# Fitting an antibody to a bacterial ATP-binding protein

How does a binder cover a surface where charged and oily groups sit side by side? This site, on an ATP-binding protein from Actinomycetota, mixes aspartates and arginines with hydrophobic strands, and burying a charge costs energy unless a partner replaces the water it loses. All structures and binding outcomes here are computed predictions; none is measured.

Target: MEIKLGIADVAREISLETEASAEELGAQLKSALADDGILEITDTKGRKVLVPARRVGFIELGSAHARPVGFGAV

Starting antibody Fv: VH: EVQLQESGAELMKPGASVKISCKATGYVSDEYISEWIKQRPGHSLEWIGEIISWNGIIYYNEKVKGKVTFTADASSNTAYMQLSSLTSEDSAVYYCARIELGPAYWGQGTTLTVSS VL: DIELTQSPATLSVTPGDSVSLSCRASQSVYNFLHWYQQKSHESPRLLIKYANMLVSGIPSRFSGSGSGTDFTLSINSVETEDFGVYFCQQILRTPLTFGGGTKLDIK

Computed backbone of the complex, before any changes:
Amino acid sequence: MEIKLGIADVAREISLETEASAEELGAQLKSALADDGILEITDTKGRKVLVPARRVGFIELGSAHARPVGFGAV
Amino acid sequence: EVQLQESGAELMKPGASVKISCKATGYVSDEYISEWIKQRPGHSLEWIGEIISWNGIIYYNEKVKGKVTFTADASSNTAYMQLSSLTSEDSAVYYCARIELGPAYWGQGTTLTVSS
Amino acid sequence: DIELTQSPATLSVTPGDSVSLSCRASQSVYNFLHWYQQKSHESPRLLIKYANMLVSGIPSRFSGSGSGTDFTLSINSVETEDFGVYFCQQILRTPLTFGGGTKLDIK
Repeated sequence: MEIKLGIADVAREISLETEASAEELGAQLKSALADDGILEITDTKGRKVLVPARRVGFIELGSAHARPVGFGAV
Repeated sequence: EVQLQESGAELMKPGASVKISCKATGYVSDEYISEWIKQRPGHSLEWIGEIISWNGIIYYNEKVKGKVTFTADASSNTAYMQLSSLTSEDSAVYYCARIELGPAYWGQGTTLTVSS
Repeated sequence: DIELTQSPATLSVTPGDSVSLSCRASQSVYNFLHWYQQKSHESPRLLIKYANMLVSGIPSRFSGSGSGTDFTLSINSVETEDFGVYFCQQILRTPLTFGGGTKLDIK
């Protein structure tokens, strides 16, 4: 699934391909916010993106076949 | 292209309360973090806390717990910091910062003097 | 709280010199560290974000390096406008603490 991250102080959105589901990403973000912790996302190439959860402004869920989280959009 | 304008210098008596404002003008984003920083003369910068626009979460430095309250007015793009029960240790310059999803901006500082 | 120790406290140089300012964290902050410049009677100015990302509009003579606990701000060929105090700040965990600063003085 392709995702885009909006991060405080970062001018460009970060685009990633991840195997994580929309539900997994939402749970990770929620858990990290509760602990004043780090959101860690591993892309499909095995690279890790680390960001303090309070700095994540949005996670945009995309891909041709993905449905919005929430109704499922976040 | 955003400018932050803080409220003017304040001279206050011990025990009083003060509310410092930080107004953002220009092309502002709805997604931002408002931060407040204290600097006493001859001292380093001290992070007071922040309020996050997109989730409403507020973080306070534990050292200011009970002294400081953050609020924001989205319709006027103004953040506020209230300090209560003022003492001479609250005499400092107070900066606001607005951290958007790209750029970050700083106010000019508000000098607070607390004296008898 | 994560403590940041900056050294030296004061650095006296002649314009044209190249300098390095140190910031050491009490625990790893990964790359979640910012550098600021503060001139007398002015608000702080963000120079470097996330350890090594130069802020738009900041001269290229400024650069940042390091990760984990040890960070360096480098200024190649110091100019007279660069004199002031430099602060590091960690943004990993609240409280988002600052270092004590390094004053860059003209010799």

Antibody residues are marked HC (heavy chain) or LC (light chain), and unmarked residues belong to the target. Numbering is sequential along each chain. Each step is compared with the running best, initially the starting design.

## Step 1: LC tyrosine 50 to aspartate

Problem: This CDR-L2 tyrosine lies against Asp9 and Val10 and hydrogen-bonds to the Ala8 backbone. What should we expect from the substitution?

Solution: Predicted binding is about unchanged, and the running best stays. The aspartate only grazes Val10, suggesting that the ring's contacts are dispensable.

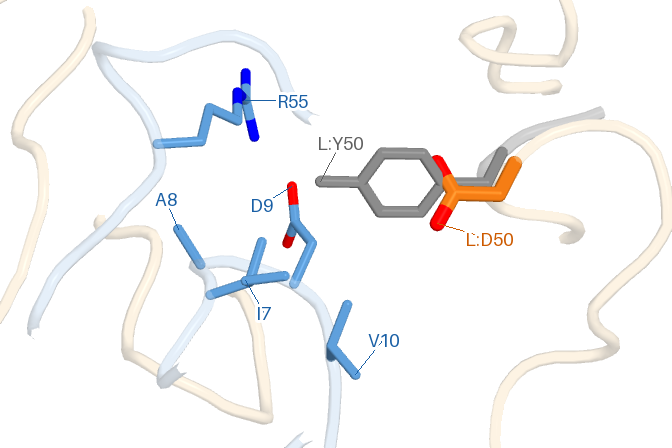
LC tyrosine 50 (gray) to aspartate (orange), with target residues including Ala8, Asp9 and Val10 in blue. Throughout, dashed lines are the polar contacts of just the one model drawn; some don't hold up in repeat predictions, and the text doesn't count them.

## Step 2: HC leucine 101 to valine, LC phenylalanine 32 to tyrosine

Problem: The CDR-H3 leucine covers Ile7, Ala8, Gly57 and Phe58; the CDR-L1 phenylalanine covers Leu50, Val51 and Pro52. If our budget allows only improvements, does this pair qualify?

Solution: It doesn't; predicted binding falls. No reliable complex emerges, so neither the shorter side chain nor the added hydroxyl can be singled out.

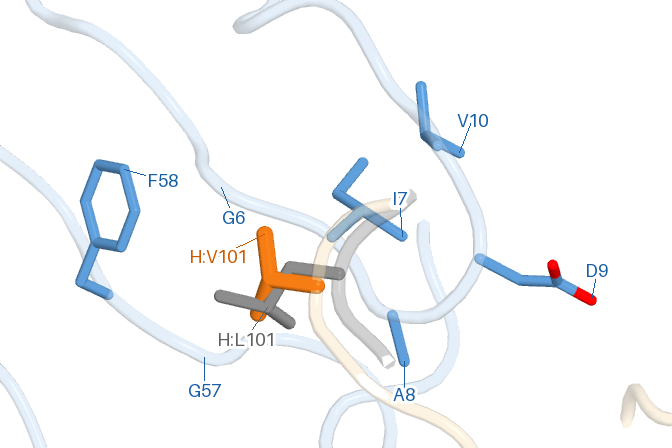
HC leucine 101 to valine, beside Ile7, Ala8, Gly57 and Phe58.

## Step 3: HC asparagine 55 to glycine, HC glycine 102 to leucine

Problem: The CDR-H2 asparagine brushes Leu33, and the CDR-H3 glycine skims Asp9, Val10 and Ala11. Does changing them damage the interface?

Solution: Yes, binding is predicted to suffer. The antibody's placement becomes uncertain. Leucine may crowd the target loop, though either substitution could be responsible.

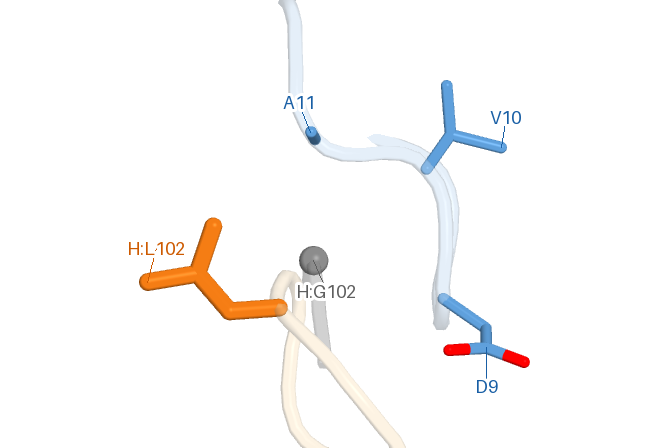
HC glycine 102 to leucine, near Asp9, Val10 and Ala11.

## Step 4: HC leucine 101 to tyrosine, LC isoleucine 91 to valine

Problem: The leucine occupies the patch around Ile7 and Phe58. The CDR-L3 isoleucine rests on Arg55 and hydrogen-bonds to Arg54 through its own backbone. What is the likely outcome?

Solution: Modelled binding is much the same, so neither is kept. Valine preserves the isoleucine's contacts, tyrosine also reaches Gly6, and HC Ile33 meets Arg55. Extra contact need not bring a gain.

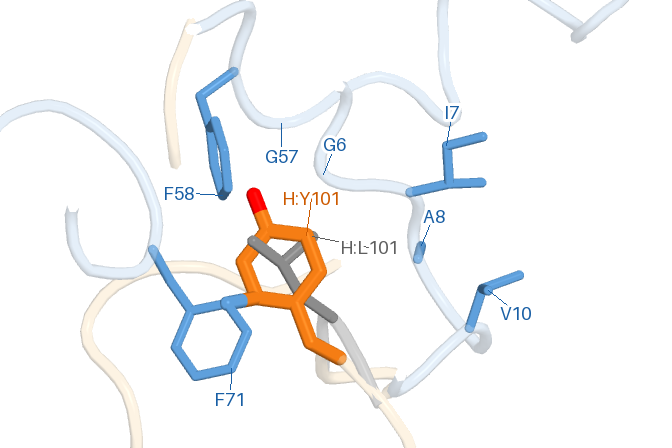
HC leucine 101 to tyrosine, with Gly6, Ile7 and Phe58.

## Step 5: HC glutamate 35 to arginine, LC tyrosine 50 to tryptophan

Problem: The CDR-H1 glutamate forms a salt bridge with Arg55, while the tyrosine contacts Ala8, Asp9 and Val10. Does this pair earn a place?

Solution: No; computed binding drops, with no dependable structure. Repulsion between the new arginine and Arg55 is plausible, as is crowding by tryptophan.

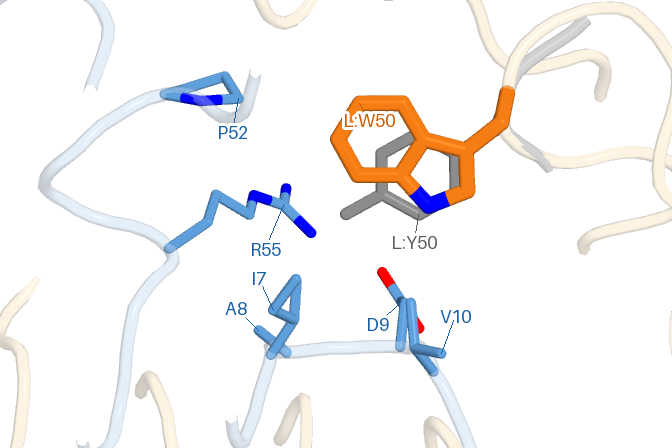
LC tyrosine 50 to tryptophan, overlaid on the earlier pose near Asp9, Val10 and Arg55.

## Step 6: HC glutamate 50 to glutamine, LC isoleucine 91 to glutamine

Problem: The CDR-H2 glutamate just reaches Arg54, and the isoleucine contacts Arg54 and Arg55. Do glutamines here harm the interface?

Solution: Yes, predicted binding weakens. The new contacts are uncertain, but removing a negative charge near Arg54 or making a hydrophobic position polar could each be costly.

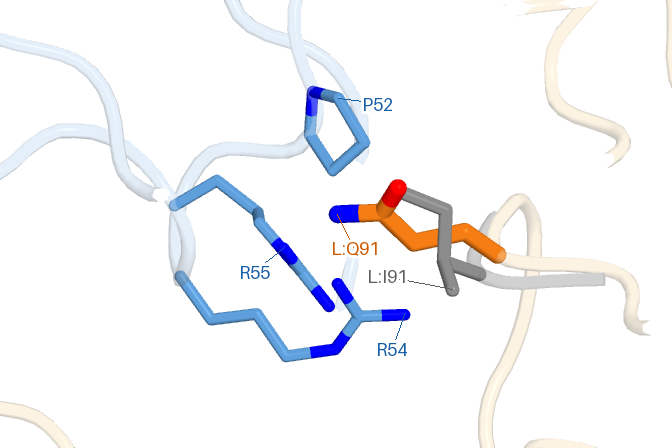
LC isoleucine 91 to glutamine, laid onto the earlier pose beside Pro52, Arg54 and Arg55.

## Step 7: HC glutamate 50 to proline, LC tyrosine 50 to phenylalanine

Problem: The same glutamate borders Arg54, and the tyrosine bonds to the Ala8 backbone. What do you expect?

Solution: Diminished binding is predicted, without a trustworthy pose. Since step 1 tolerates losing the tyrosine, suspicion leans toward proline, which removes a charge and constrains the backbone, but it is not tested alone.

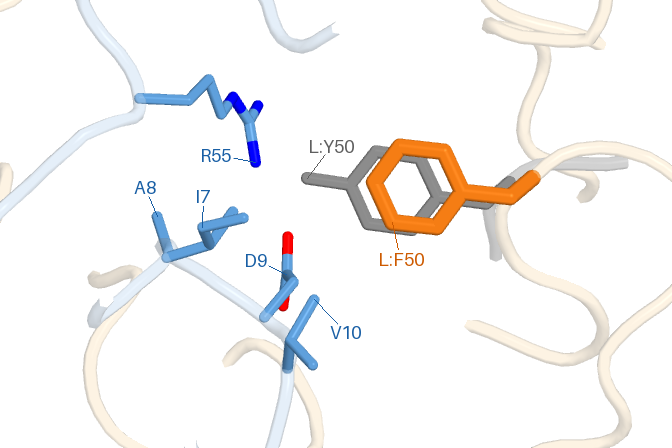
LC tyrosine 50 to phenylalanine, overlaid on the earlier pose near Ala8, Asp9 and Val10.

## Step 8: HC proline 103 to threonine

Problem: This CDR-H3 proline makes only glancing contact with Asp9. Is threonine worth our budget?

Solution: It isn't; modelled binding goes down, and the complex is poorly defined. Proline's rigid ring may help shape the loop even while touching little.

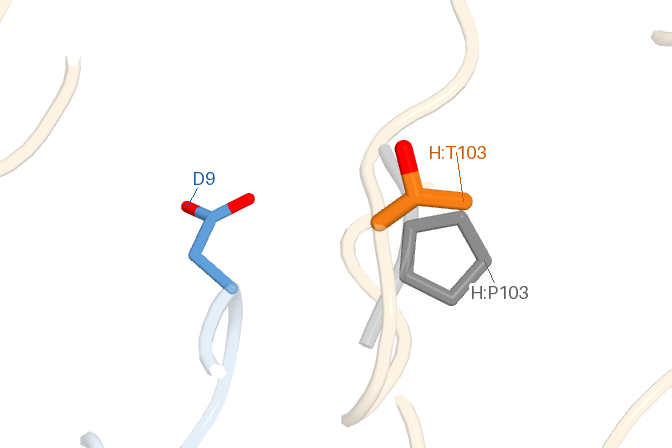
HC proline 103 to threonine, placed on the earlier pose beside Asp9.

## Step 9: LC tyrosine 50 to aspartate, LC leucine 92 to serine

Problem: The tyrosine lies along the Asp9 loop. The CDR-L3 leucine leans on Ile38, and its backbone bonds to Arg54. Does this pair damage the interface?

Solution: No, binding is predicted to benefit, and this becomes the running best. LC Asp50 forms a salt bridge with Arg55 as HC Glu35 loses its own, and LC Lys49 gains one with Asp9. The serine touches the target only lightly, while LC Phe32 reaches Ile38. LC Arg93 trades its hydrogen bond to the Asp36 backbone for packing against that residue.

The aspartate alone makes little difference in step 1, so the serine matters, by itself or in partnership. Its small size may let the light chain settle into better charge pairing.

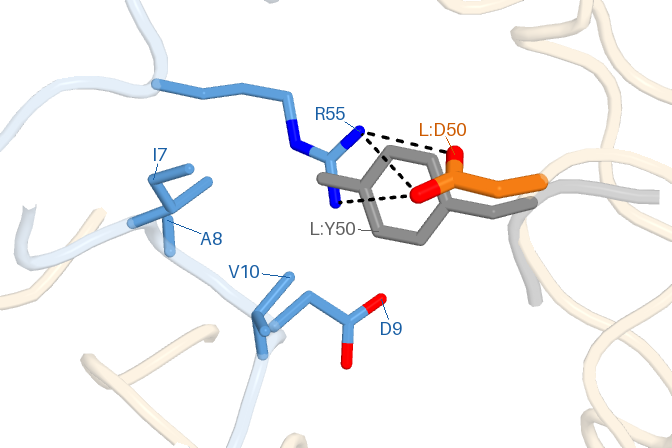
LC tyrosine 50 to aspartate, with Asp9, Val10 and Arg55.

## Step 10: HC alanine 104 to histidine

Problem: This CDR-H3 alanine scarcely reaches Asp9. What outcome should histidine bring?

Solution: Predicted binding improves greatly, giving a new running best. Histidine presses against Asp9 and hydrogen-bonds to it, and HC Leu101 gains contact with Gly6. The likely reason is that histidine offers the carboxylate a polar partner where a methyl group cannot.

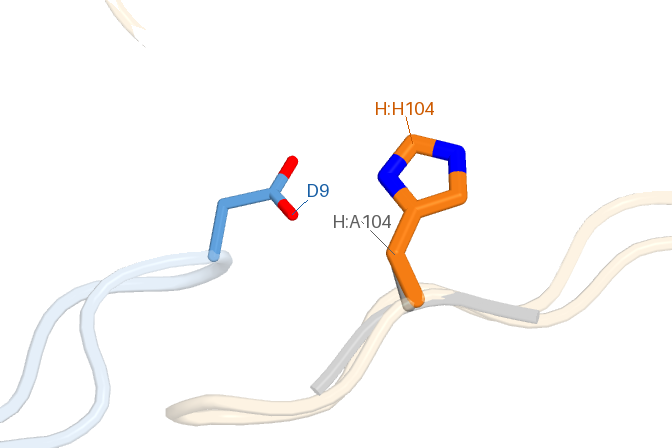
HC alanine 104 to histidine, beside Asp9.

## Step 11: LC tyrosine 30 to arginine

Problem: This CDR-L1 tyrosine covers Ile38 and Leu50. Does arginine qualify as an improvement?

Solution: It doesn't; computed binding declines. Arginine keeps Leu50 but loses Ile38, and the salt bridge from LC Lys49 to Asp9 disappears. A ring probably suits this oily patch better than a flexible, charged chain.

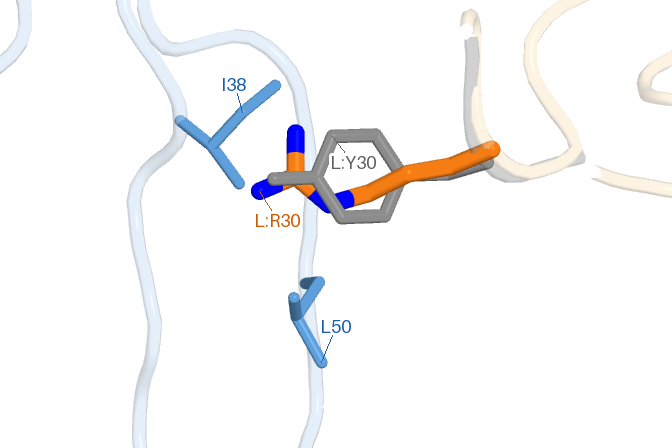
LC tyrosine 30 to arginine, with Ile38 and Leu50.

## Step 12: LC phenylalanine 32 to tyrosine, LC serine 92 to leucine

Problem: The phenylalanine spans Ile38, Leu50, Val51 and Pro52; the serine brushes Asp36, Ile38, Pro52 and Arg54. Do these substitutions hurt?

Solution: Yes, predicted binding suffers badly. Leucine regains its original contacts, but tyrosine gives up Ile38 and Val51 while bonding to the Leu50 backbone. HC Tyr59 meets Asp36, and LC Arg93 loses a hydrogen bond to the Asp35 backbone. The hydroxyl may shift the ring, or leucine may compete with it for Ile38.

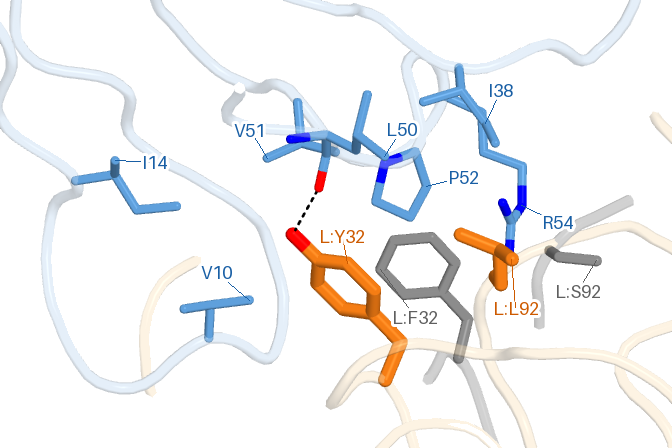
LC phenylalanine 32 to tyrosine and LC serine 92 to leucine, around Ile38, Leu50, Pro52 and Arg54.

## Step 13: HC glutamate 50 to aspartate, LC isoleucine 91 to leucine

Problem: In the running best, the glutamate forms a salt bridge with Arg54. The isoleucine still rests on Arg55, its backbone bonded to Arg54. What is your forecast?

Solution: Predicted binding improves, and both substitutions enter the running best. Aspartate keeps the salt bridge, while leucine loses the isoleucine's contacts and merely grazes Pro52. The contacts do not explain the gain, and neither substitution can claim it alone.

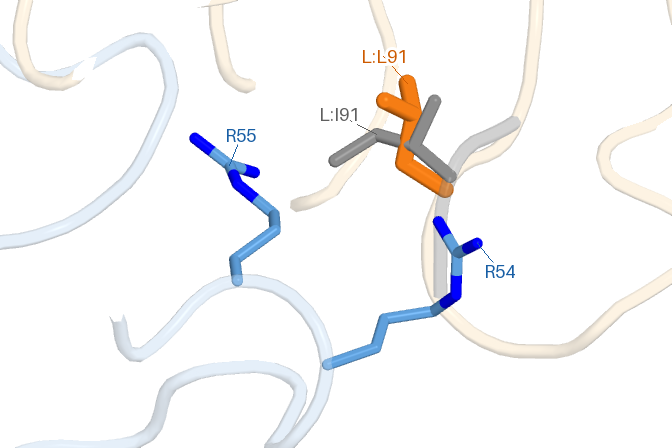
LC isoleucine 91 to leucine, near Arg54 and Arg55.

## Step 14: HC glycine 102 to serine

Problem: This glycine now bonds to Val10, backbone to backbone. Does serine merit the expense?

Solution: No; modelled binding falls sharply. Serine only skims Asp9 and Ala11. The Val10 bond passes to HC Leu101, which leaves Gly6, and HC Tyr59 loses Arg54. Even a small side chain seems to disturb the loop's fit.

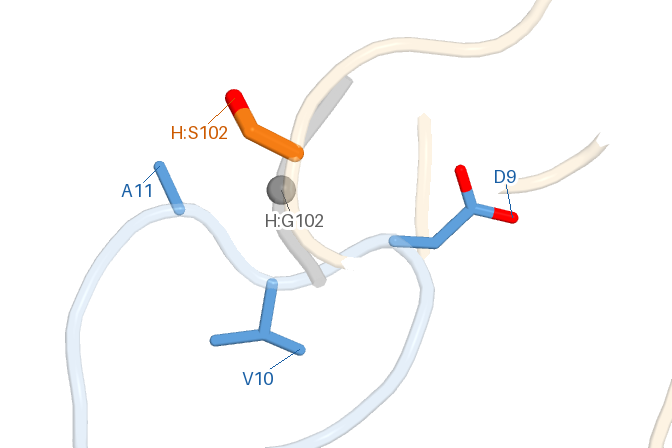
HC glycine 102 to serine, with Asp9, Val10 and Ala11.

## Step 15: LC phenylalanine 32 to tryptophan, LC leucine 96 to arginine

Problem: The phenylalanine covers the patch around Ile38 and Leu50, and the CDR-L3 leucine lightly touches Arg54. Is the interface damaged by this pair?

Solution: Yes, predicted binding is far weaker. Tryptophan keeps the ring's contacts, while arginine forms a salt bridge with Asp36 but lies against Arg54. HC Tyr59 gains contacts with Leu33 and Asp36, and LC Arg93 loses its bond to Asp35. Repulsion between the arginines may outweigh the gains, although tryptophan's bulk could contribute.

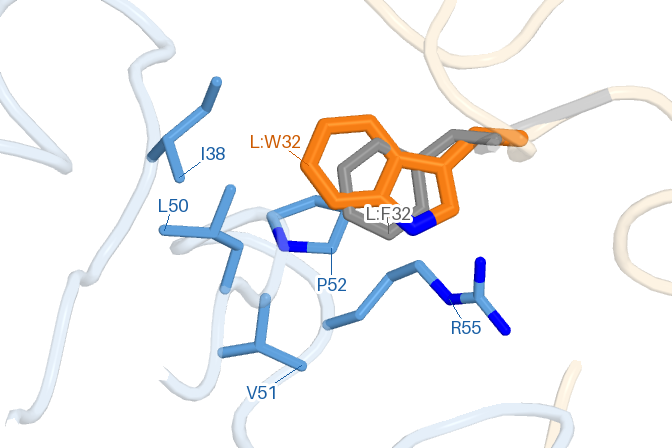
LC phenylalanine 32 to tryptophan, beside Ile38, Leu50, Val51 and Pro52.

## Step 16: HC glycine 102 to leucine

Problem: The glycine bonded to the Val10 backbone becomes leucine, this time with no accompanying substitution. What should happen?

Solution: Computed binding is greatly diminished, and no reliable pose emerges. Together with the serine result, this suggests that the position needs glycine's small size or backbone freedom.

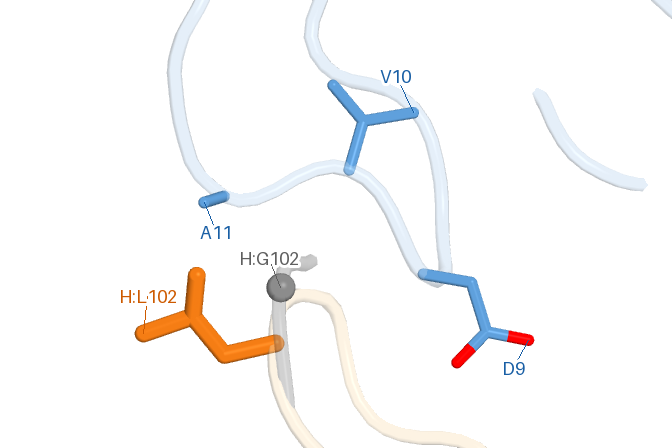
HC glycine 102 to leucine, beside Asp9, Val10 and Ala11.

## Step 17: LC leucine 96 to lysine

Problem: This leucine sits at the edge of Arg54. Does lysine make the cut?

Solution: It doesn't; predicted binding drops steeply. The contacts are uncertain, but the result fits the inference from step 15 that positive charge here conflicts with Arg54.

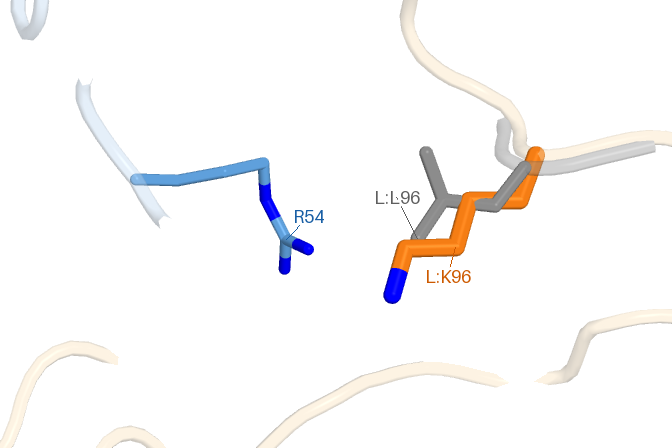
LC leucine 96 to lysine, overlaid on the earlier pose beside Arg54.

## Step 18: HC asparagine 55 to histidine, HC isoleucine 99 to phenylalanine

Problem: The asparagine grazes Leu33, and the CDR-H3 isoleucine lies against Ala8 and Asp9. Do the larger side chains harm the interface?

Solution: Yes, modelled binding suffers severely. Histidine settles against Leu33, but phenylalanine retains only Asp9, and HC Leu101 loses Gly6. The phenyl ring may unseat CDR-H3, though its effect is not isolated.

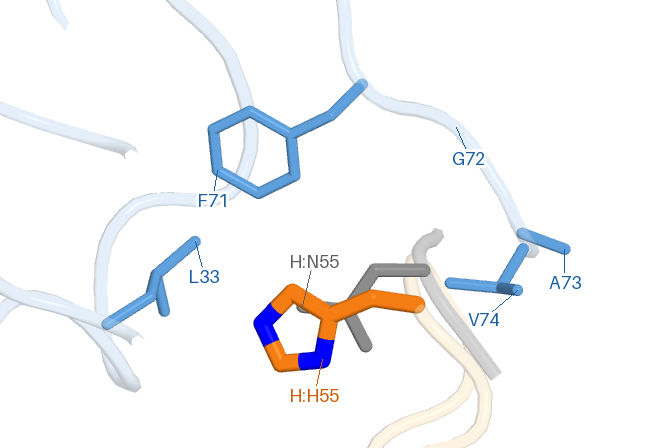
HC asparagine 55 to histidine, with Leu33 and Phe71 through Val74.

## What this target asks of a binder

The overall best is the design from step 13, predicted to bind far better than the start. It carries HC glutamate 50 to aspartate, HC alanine 104 to histidine, LC tyrosine 50 to aspartate, LC isoleucine 91 to leucine and LC leucine 92 to serine.

Final design: VH: EVQLQESGAELMKPGASVKISCKATGYVSDEYISEWIKQRPGHSLEWIGDIISWNGIIYYNEKVKGKVTFTADASSNTAYMQLSSLTSEDSAVYYCARIELGPHYWGQGTTLTVSS VL: DIELTQSPATLSVTPGDSVSLSCRASQSVYNFLHWYQQKSHESPRLLIKDANMLVSGIPSRFSGSGSGTDFTLSINSVETEDFGVYFCQQLSRTPLTFGGGTKLDIK

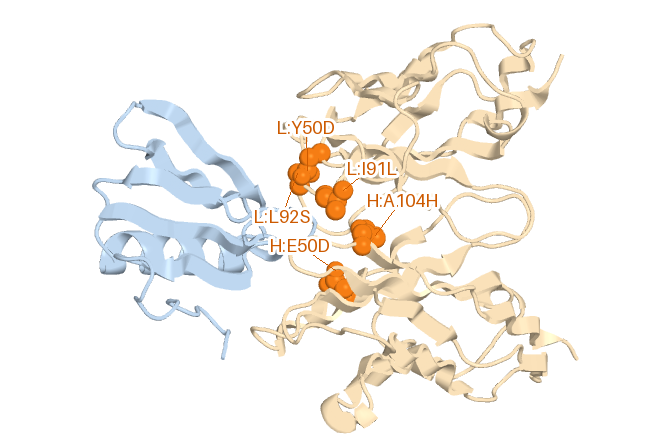
The final complex, with the target pale blue, the binder pale orange and side chains that differ from the start as orange spheres.

The predictions favor giving the target's charges suitable partners. Asp9 is met by HC His104, the clearest single gain, together with LC His34 and LC Lys49. Arg54 pairs with HC Asp50, Arg55 pairs with LC Asp50, and Asp36 takes hydrogen bonds from LC Thr94.

Around these, they favor hydrophobic cover: LC Tyr30 and LC Phe32 over the Ile38 patch, and HC Ile99 and HC Leu101 around Ala8. HC Trp54, never varied here, lies along Arg55, Val56 and Gly57. They also favor preserving HC Gly102 and HC Pro103, probably for the shape of CDR-H3, whose backbone bonds to Asp9 and Val10, and a small serine at LC 92 alongside LC Asp50.

The predictions argue against any side chain at HC 102, positive charge at LC 96 or LC 30 and, less certainly, removing the acid at HC 50 or enlarging LC Phe32. A new contact is worth little if it disturbs the fit of its neighbours.